# Side-chain swaps in a minibinder against a nucleotidyl transferase domain protein

The target was a polymerase nucleotidyl transferase domain-containing protein from the PVC group of bacteria, and the sequence used may represent one domain of it.

Target sequence: MAGCPALRYIPFTMNAEPLIRKIVRAANAARLEVIVIGNAGAALNGAPVTTVDFDFFVRDIEGSMDKIRALAKHLSAVVVLAASPLSRTVRVENEKDNLYIDIIDCPAGLPSFASVRKRSMELEFGRGHSCVHVASLDDIIRSKKALGRPKDNAVLPLLELTLDEQRKQQEEGAQPRP

Starting minibinder, 63 residues: LVGLLLYFTPTQIVEFMAEIAEYEGDKESIRLAKKASKLDTNDPRDQARINLLFIQLAKHVNQ

Structure prediction before any mutation:
């Protein structure tokens, strides 16, 4: 890393890279099991979409509230609870840092947390132990179809293209053995 | 390194790949960057290809 001109400029332009790394470290430190879904999950799968907001799928908000509060503490963030007792979401936010995380335990169109996690990929950020599960592109597509909002429907063709390219890449690497 | 996909255009990703490959100097890094440089950054399918190549490069560099 030292000595690479582009990578030395990256600390300034990597405000978002430090932010995602910070968020992942905080979730790991809080021992909160999360799966990245939504547009951030799509981008981390290679889809050419942009986002600064994060959607985290968790097993159970009520049973994880202590861990969610620990996550917020690590991020110097606040936990914003829904006013409705029927809500299945919690927001963790730090307005100063432009940090916005929606925590969801019953995301639209997805099966159990365990099933989505089994199909997920694990991404490592840096050399440390900053790993996070990212939902498969199949599951992200499934969720957006279930939501059905115009903005979700608008990106679906792009996600399908990306999924097709993922499949081709895997076949290219796996040809020698059945 | 993969977090760059959240914020940067495919054109910028190709540029980062070229600079990473120059710094690393190994054949795999160079192969990935070269492959990405030949793609059309205005074509949505090639944009996805670029990002997928970047993910491979990031994994390779982080080993």
């Amino acid at each position: 890393m030292a000595g690479c001109p582009a990578l030395r400029y990256i600390p300034f332009t990597m405000n978002a890279e430090p932010l995602i790394r910070k968020i992942v470290r905080a979730a790991n430190a809080a021992r909160l099991e999360v799966i990245v879904i939504g547009n951030a999950g799509a981008a981390l799968n290679g889809a050419p979409v942009t986002t600064v907001d994060f959607d985290f799928f968790v097993r159970d908000i009520e049973g994880s509230m202590d861990k969610i509060r620990a996550l917020a503490k690590h991020l110097s963030a606040v936990v914003v609870l829904a006013a409705s007792p029927l809500s299945r979401t919690v927001r963790v936010e730090n307005e100063k840092d432009n940090l916005y995380i929606d925590i969801i335990d019953c995301p639209a169109g997805l099966p159990s947390f365990a099933s989505v996690r089994k199909r997920s990929m694990e991404l490592e950020f840096g050399r440390g132990h900053s790993c996070v599960h990212v939902a498969s592109l199949d599951d992200i597509i499934r969720s957006k179809k279930a939501l059905g909002r115009p903005k979700d429907n608008a990106v679906l063709p792009l996600l399908e293209l990306t999924l097709d390219e993922q499949r081709k890449q895997q076949e290219e690497g796996a040809q020698p053995r059945p | 390194l993969v977090g760059l996909l959240l914020y940067f255009t495919p054109t910028q990703i190709v540029e980062f790949m070229a600079e990473i490959a120059e710094y690393e100097g190994d054949k795999e890094s160079i192969r990935l960057a070269k492959k990405a440089s030949k793609l059309d950054t205005n074509d949505p399918r090639d944009q996805a290809r670029i990002n997928l190549l970047f993910i491979q490069l990031a994994k390779h560099v982080n080993q």

The site on the target included helical residues around Ile20, Leu44 and Leu161 to Gln169, a strand carrying Leu123 and Phe125, and a loop from Gly46 to Pro48. The starting binder met it mainly through helices 1 and 4. All structures and binding effects described here were computed, and none was measured.

Each variant was built on, and compared with, the working design, meaning the best one up to that point. Swaps always refer to binder residues.

## Helix 1 and the near end of helix 4

The swap p.Gly3Phe was predicted to strengthen binding. Gly3, in helix 1, had offered a backbone hydrogen bond to the target's Glu17, whereas the new ring packed against the target's Ile20, Leu44, Leu123 and Phe125. The pose shifted, and the binder gave up its hydrogen bonds to Glu17, along with contacts from its Val2 to target Phe125 and its Leu6 to target Phe54. Covering a hydrophobic patch with a large nonpolar side chain probably outweighed those losses. Phe3 entered the working design.

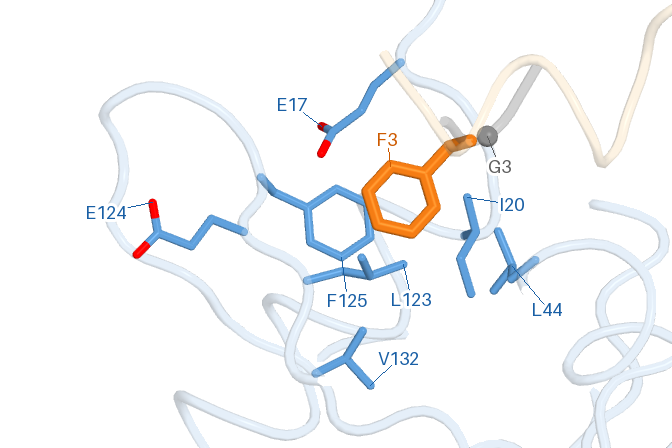
Close-up of p.Gly3Phe with target Ile20, Leu44, Leu123 and Phe125, showing the old side chain in gray, the new one in orange and target residues in blue. Here and below, any dashes link polar atoms that lie close in one sampled model; the description keeps to bonds found in a majority of the models.

For p.Arg45Lys, in helix 4, the predicted effect was negative. Arginine had lain against the target's Leu161 and Glu165 and formed salt bridges with Asp164 and Glu165. Lysine held on to Glu165 alone and still sat near the like charge of target Lys168. A positive charge was apparently not enough: arginine's longer reach and broad guanidinium group seemed better suited to spanning the acidic pair. Arg45 stayed.

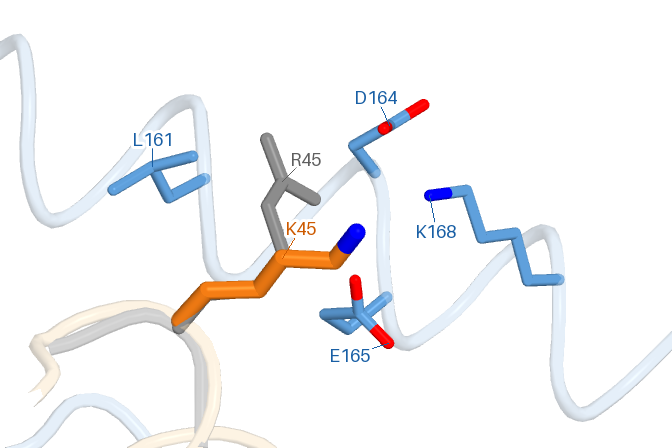
The p.Arg45Lys swap beside target Leu161, Asp164, Glu165 and Lys168.

With p.Val2Ser, predicted binding was essentially unchanged. Val2, at the start of helix 1, had only grazed the target's Leu44 and Leu123, and serine still brushed Leu44. Binder Ile55 also lost its contact with target Asn45. Position 2 seemed too peripheral for its hydrophobicity to matter much, and valine was retained.

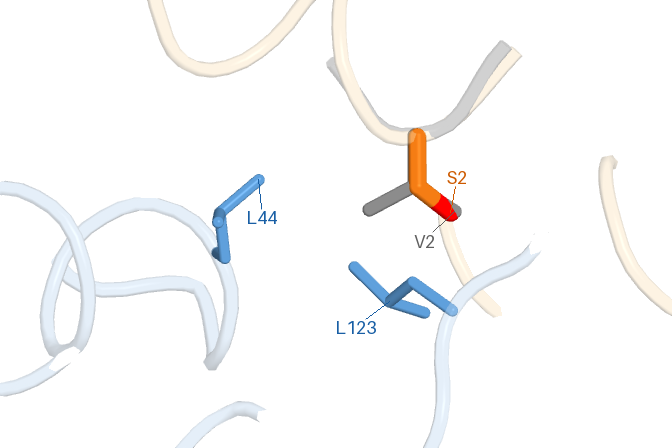
The p.Val2Ser swap near target Leu44 and Leu123.

## Helices 1 and 2 and the binder's C-terminal end

The p.Ile20Val variant was expected to bind about as well as the working design. The binder's Ile20, in helix 2, had no steady partner on the target. The smaller valine touched target Tyr9, while binder Ile55 again came away from target Asn45. The exchange brought no net benefit and was not adopted.

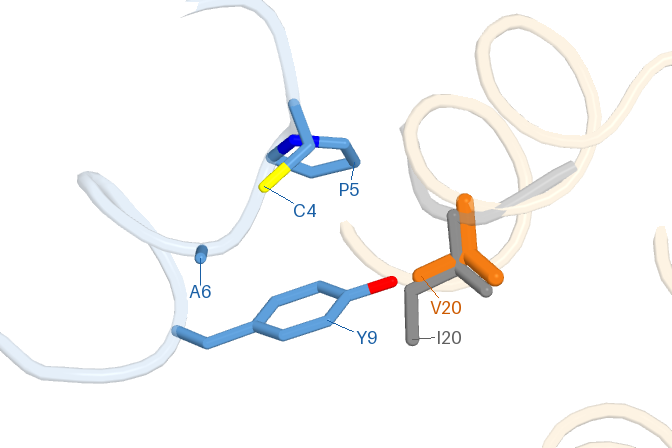
The p.Ile20Val swap with target Cys4, Pro5, Ala6 and Tyr9.

The combination p.Phe3Trp + p.Leu6Ser + p.Glu24Gln + p.Lys59Arg was predicted to bind far more weakly. Trp3 kept the target's Phe125 but traded Ile20, Leu44 and Leu123 for Ile10 and Pro18. Binder Leu6 had packed against target Ile20, Ala40 and Leu44, whereas serine merely skimmed Pro18 and Ile20. Position 24 stayed clear of the target, and Arg59 only grazed its Met121. A small polar residue in place of leucine on a hydrophobic surface was a plausible cause, although this variant could not separate the swaps. None was kept.

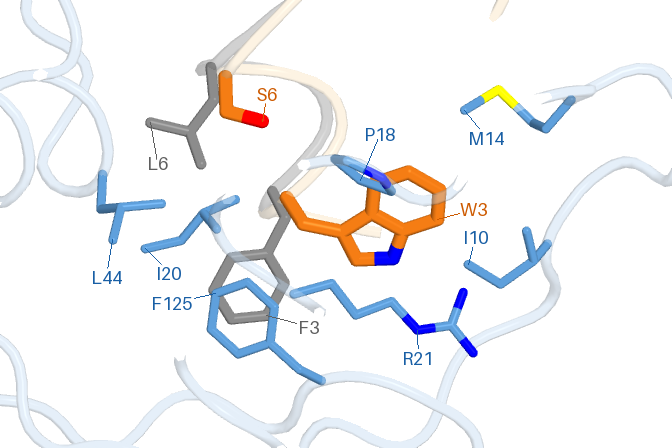
The p.Phe3Trp and p.Leu6Ser swaps among target Ile10, Pro18, Ile20, Leu44 and Phe125.

No appreciable change in binding was predicted for p.Ile20Phe. Unlike isoleucine, the ring reached the target's Cys4. Elsewhere, binder Tyr7 gained a hydrogen bond to the backbone of target Leu19, and binder Phe16 met target Ala6 and Ile10. The added contacts did not translate into an advantage, so isoleucine remained at a position that appeared to tolerate smaller and larger nonpolar residues alike.

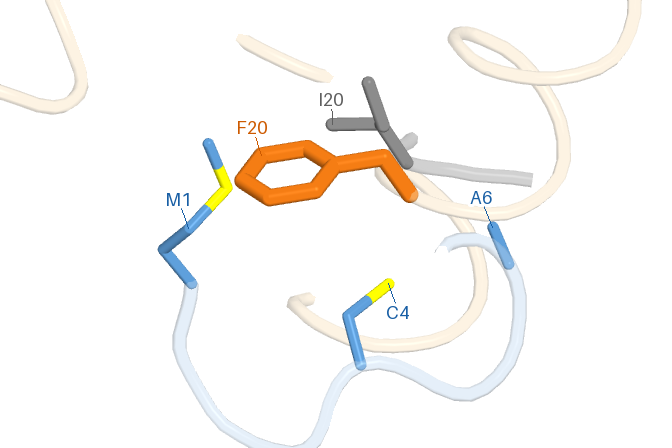
The p.Ile20Phe swap near target Met1, Cys4 and Ala6.

The predicted effect of p.Val61Ala, late in helix 4, was neutral. Valine had made no lasting target contact; alanine touched the target's Met1, and binder Phe16 picked up target Ala6. Chain ends are often mobile, which may be why contacts with the target's N-terminus were worth so little. Val61 was left in place.

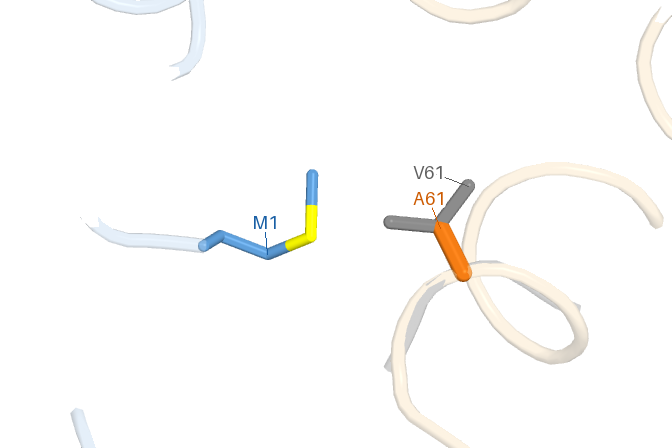
The p.Val61Ala swap beside target Met1.

## Helix 4 and the neighbouring contacts of helix 2

The swap p.Arg45Tyr was predicted to weaken binding sharply. Tyrosine still packed on the target's Leu161 and hydrogen-bonded to Glu165 and Lys168, but arginine's salt bridges to Asp164 and Glu165 were gone. Relief from the like charge of Lys168 did not compensate, nor did new contacts from binder Leu1 and Tyr7. The order of arginine, then lysine, then tyrosine suggested that this position depended on how fully it paired with the acidic residues. Arginine was kept.

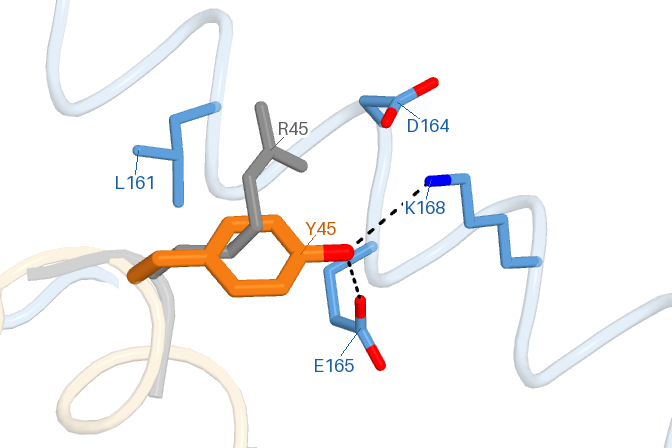
The p.Arg45Tyr swap with target Leu161, Asp164, Glu165 and Lys168.

The variant p.Val2Ser + p.Glu19Tyr + p.Tyr23Ala + p.Asn51Ala was expected to be a much weaker binder. It could not be placed on the target with confidence, so only the old contacts could be read. Binder Glu19 had grazed target Pro5 and Tyr9, binder Tyr23 had rested on target Gly3, Cys4 and Pro5, and binder Asn51 had hydrogen-bonded to the backbone of target Gly46. Alanine could supply neither the ring nor that side-chain bond. The position 2 swap had been neutral alone, but blame could not be assigned among the rest, and the set was discarded.

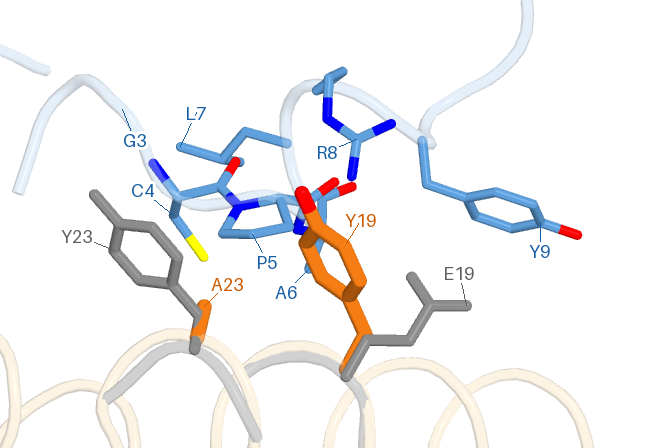
The p.Glu19Tyr and p.Tyr23Ala swaps, laid onto the earlier design's pose, beside target Gly3 to Tyr9.

For p.Asn51Lys, the predicted effect was strongly negative. Asn51, in helix 4, had both packed against the target's Gly46 and hydrogen-bonded to its backbone. Lysine touched Gly46 and Pro48 but lost the bond. Binder Leu5 gained target Leu44, while binder Ile55 left target Asn45. A short neutral amide probably fitted this loop's backbone in a way that a long, charged side chain could not. Asn51 stayed.

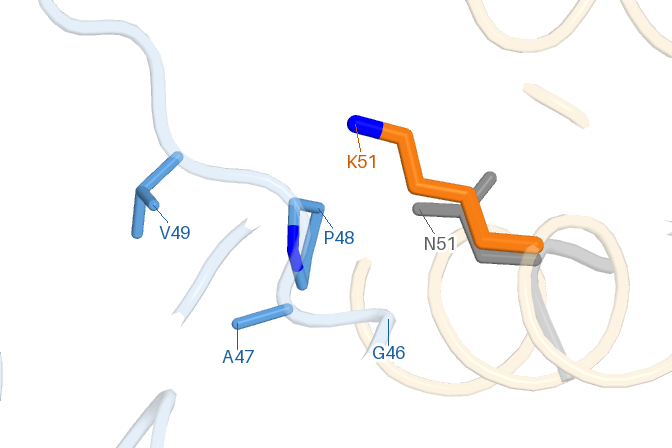
The p.Asn51Lys swap against target Gly46, Ala47, Pro48 and Val49.

Together, p.Tyr7Trp + p.Glu19Phe + p.Tyr23Leu + p.Gln56Ser were predicted to weaken binding. Trp7 packed on the target's Ile20 as tyrosine had, and Phe19 exchanged faint contacts with target Pro5 and Tyr9 for one with Phe12. Leu23 left target Gly3 to Pro5 for Tyr9 and a backbone hydrogen bond to Arg8. Ser56 hydrogen-bonded to target Gln169, where glutamine had packed. These contacts pointed to no single cause, and the working design stood.

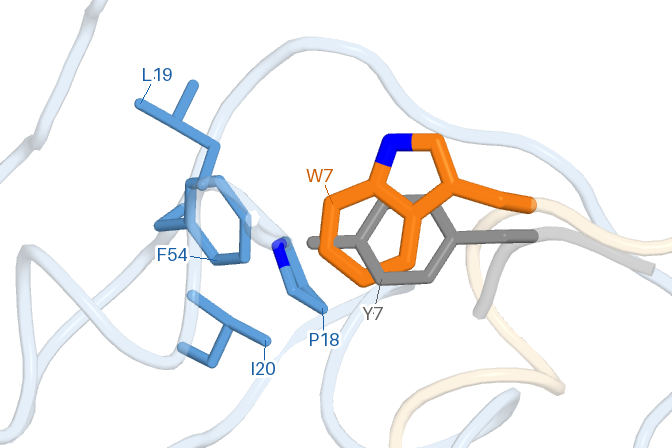
The p.Tyr7Trp swap near target Pro18, Leu19, Ile20 and Phe54.

## The binder's N-terminal segment

On its own, p.Phe3Trp was predicted to leave binding about the same. The indole kept the target's Ile20 and Phe125 and exchanged Leu44 and Leu123 for Met14 and Pro18. Either aromatic residue seemed able to cover this region, and phenylalanine was retained. Tryptophan alone therefore did not account for the large loss in the earlier combination, which added to the suspicion on p.Leu6Ser without isolating it.

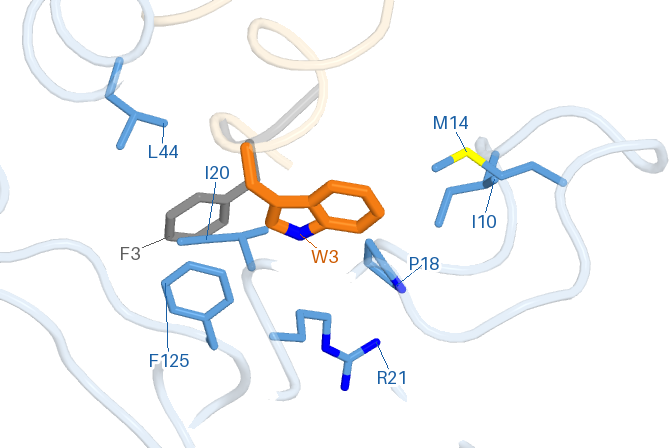
The p.Phe3Trp swap among target Met14, Pro18, Ile20, Leu44 and Phe125.

The p.Leu1Met variant was predicted to bind more tightly. Neither leucine nor methionine made a steady target contact from this terminal loop position, so the contacts did not explain the gain. Met1 was carried into the working design.

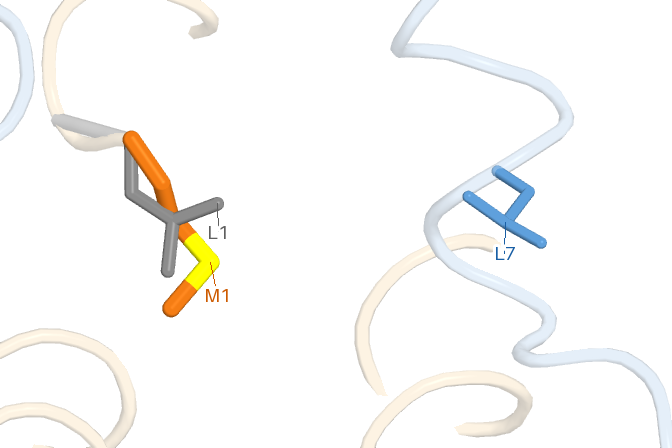
The p.Leu1Met swap with target Leu7.

## The rim of the interface

Predicted binding hardly moved with p.Pro44Val. At the start of helix 4, proline and valine both made only glancing contact with the target's Pro48, Leu158 and Leu161. One small nonpolar residue apparently served as well as the other, and the swap was not taken up.

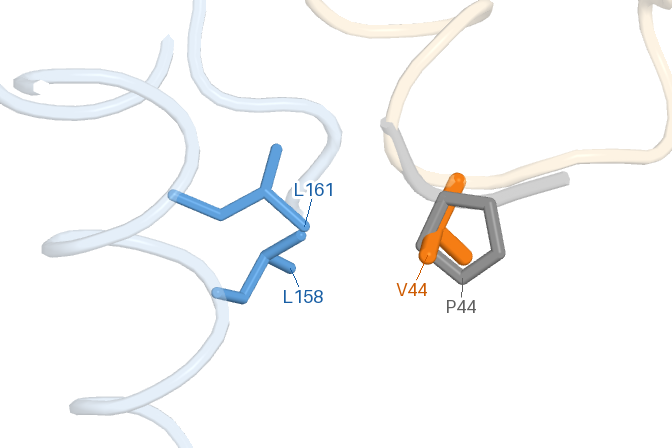
The p.Pro44Val swap near target Leu158 and Leu161.

The swap p.Glu19Met likewise had a neutral predicted effect. In the current working design, Glu19 of helix 2 packed on the target's Pro5 and hydrogen-bonded to Tyr9; methionine lay against Ala6 instead. That hydrogen bond seemed dispensable, perhaps because exposed polar groups can bond to water just as well. Glutamate remained.

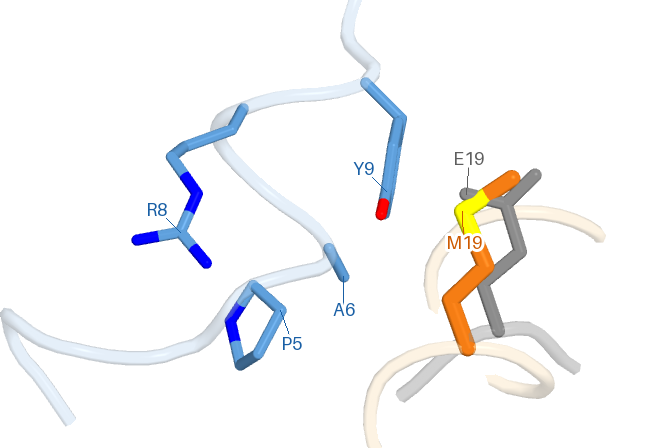
The p.Glu19Met swap beside target Pro5, Ala6, Arg8 and Tyr9.

The variant p.Phe8Leu + p.Gln12Glu + p.Phe16Leu + p.Pro44Val was expected to be a stronger binder. Leu8, in the loop after helix 1, brushed the target's Thr13, where phenylalanine had lacked a steady contact. In helix 2, position 12 stayed off the target and Leu16 gave up phenylalanine's packing on target Tyr9. Val44 kept the same light contacts as proline and had been neutral alone. The contacts offered no clear reason for the gain, and all four swaps were carried forward together.

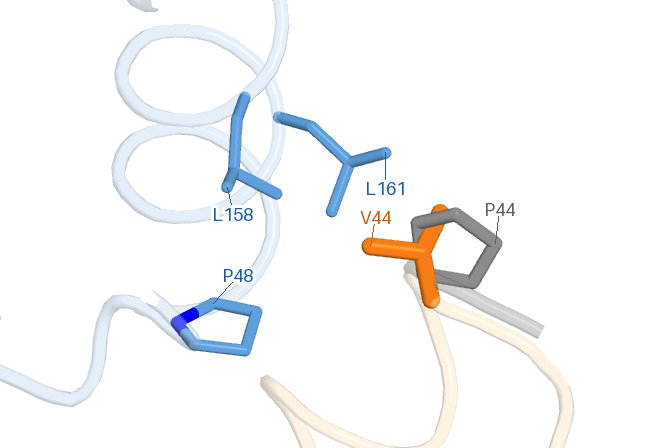
The p.Pro44Val swap of this variant with target Pro48, Leu158 and Leu161.

With p.Gln56Ala, binding was predicted to stay much as it was. Gln56, in helix 4, had packed against and hydrogen-bonded to the target's Gln169, which alanine scarcely reached. This polar pairing appeared to contribute little, unlike the one made by binder Asn51. The working design kept glutamine.

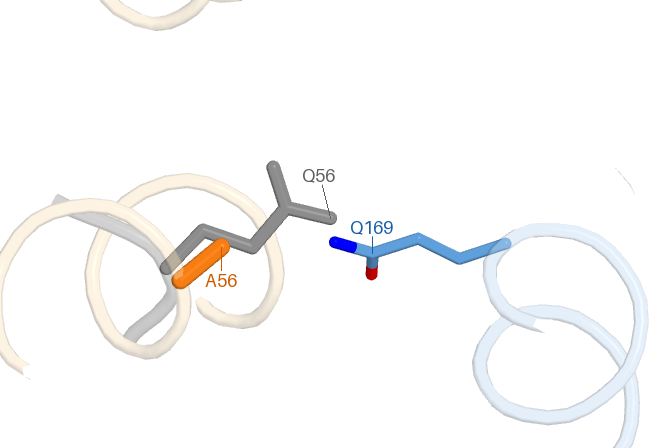
The p.Gln56Ala swap opposite target Gln169.

The reversion p.Leu16Phe made no real difference to predicted binding. The ring packed on the target's Ala6 and Tyr9, where leucine had no steady contact, yet Leu16 was not displaced. The earlier combined gain thus probably did not depend on leucine here, leaving Leu8, Glu12 or an interplay among the swaps as possible sources.

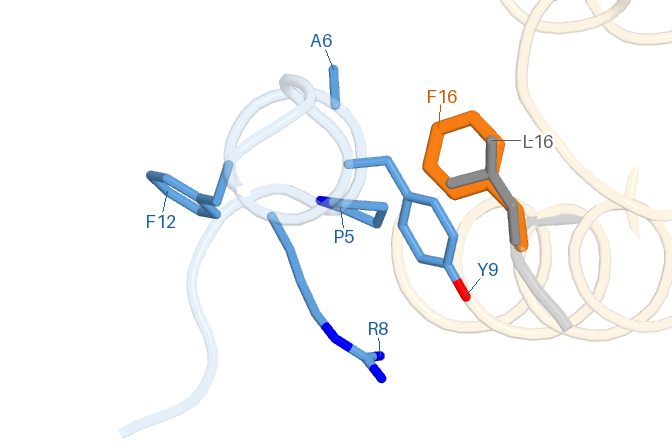
The p.Leu16Phe swap near target Pro5, Ala6, Arg8, Tyr9 and Phe12.

## The whole interface

The best design overall carried p.Leu1Met + p.Gly3Phe + p.Phe8Leu + p.Gln12Glu + p.Phe16Leu + p.Pro44Val. It was predicted to bind far more tightly than the starting design, and its interface was modelled with confidence.

Final sequence: MVFLLLYLTPTEIVELMAEIAEYEGDKESIRLAKKASKLDTNDVRDQARINLLFIQLAKHVNQ

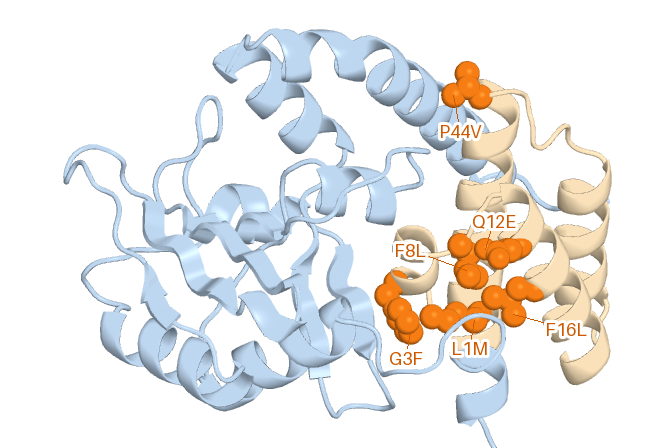
The final complex, with the target in pale blue, the binder in pale orange and side chains that differ from the start as orange spheres.

On helix 1, the predictions favored a large aromatic residue at position 3, either phenylalanine or tryptophan. In the final model, Phe3 lay against the target's Pro18, Ile20, Arg21 and Phe125. Beside it, binder Leu6 covered target Ile20, Ala40 and Leu44, and binder Tyr7 packed near Ile20 and hydrogen-bonded to the target backbone there. Both looked worth preserving, although neither was changed alone.

On helix 4, the predictions favored arginine at position 45, paired with target Asp164 and Glu165, and asparagine at position 51, bonded to the backbone of target Gly46. Binder Ala48, Arg49 and Leu52 supported this face along target Thr162 to Gln169 but were never varied. Binder positions 2, 16, 19, 20, 44, 56 and 61 tolerated the single swaps tried, and extra contacts with the target's N-terminal stretch brought no predicted gain.

The choices the predictions counted against were glycine at position 3, lysine or tyrosine at 45, lysine at 51 and, less certainly, a small polar residue at 6.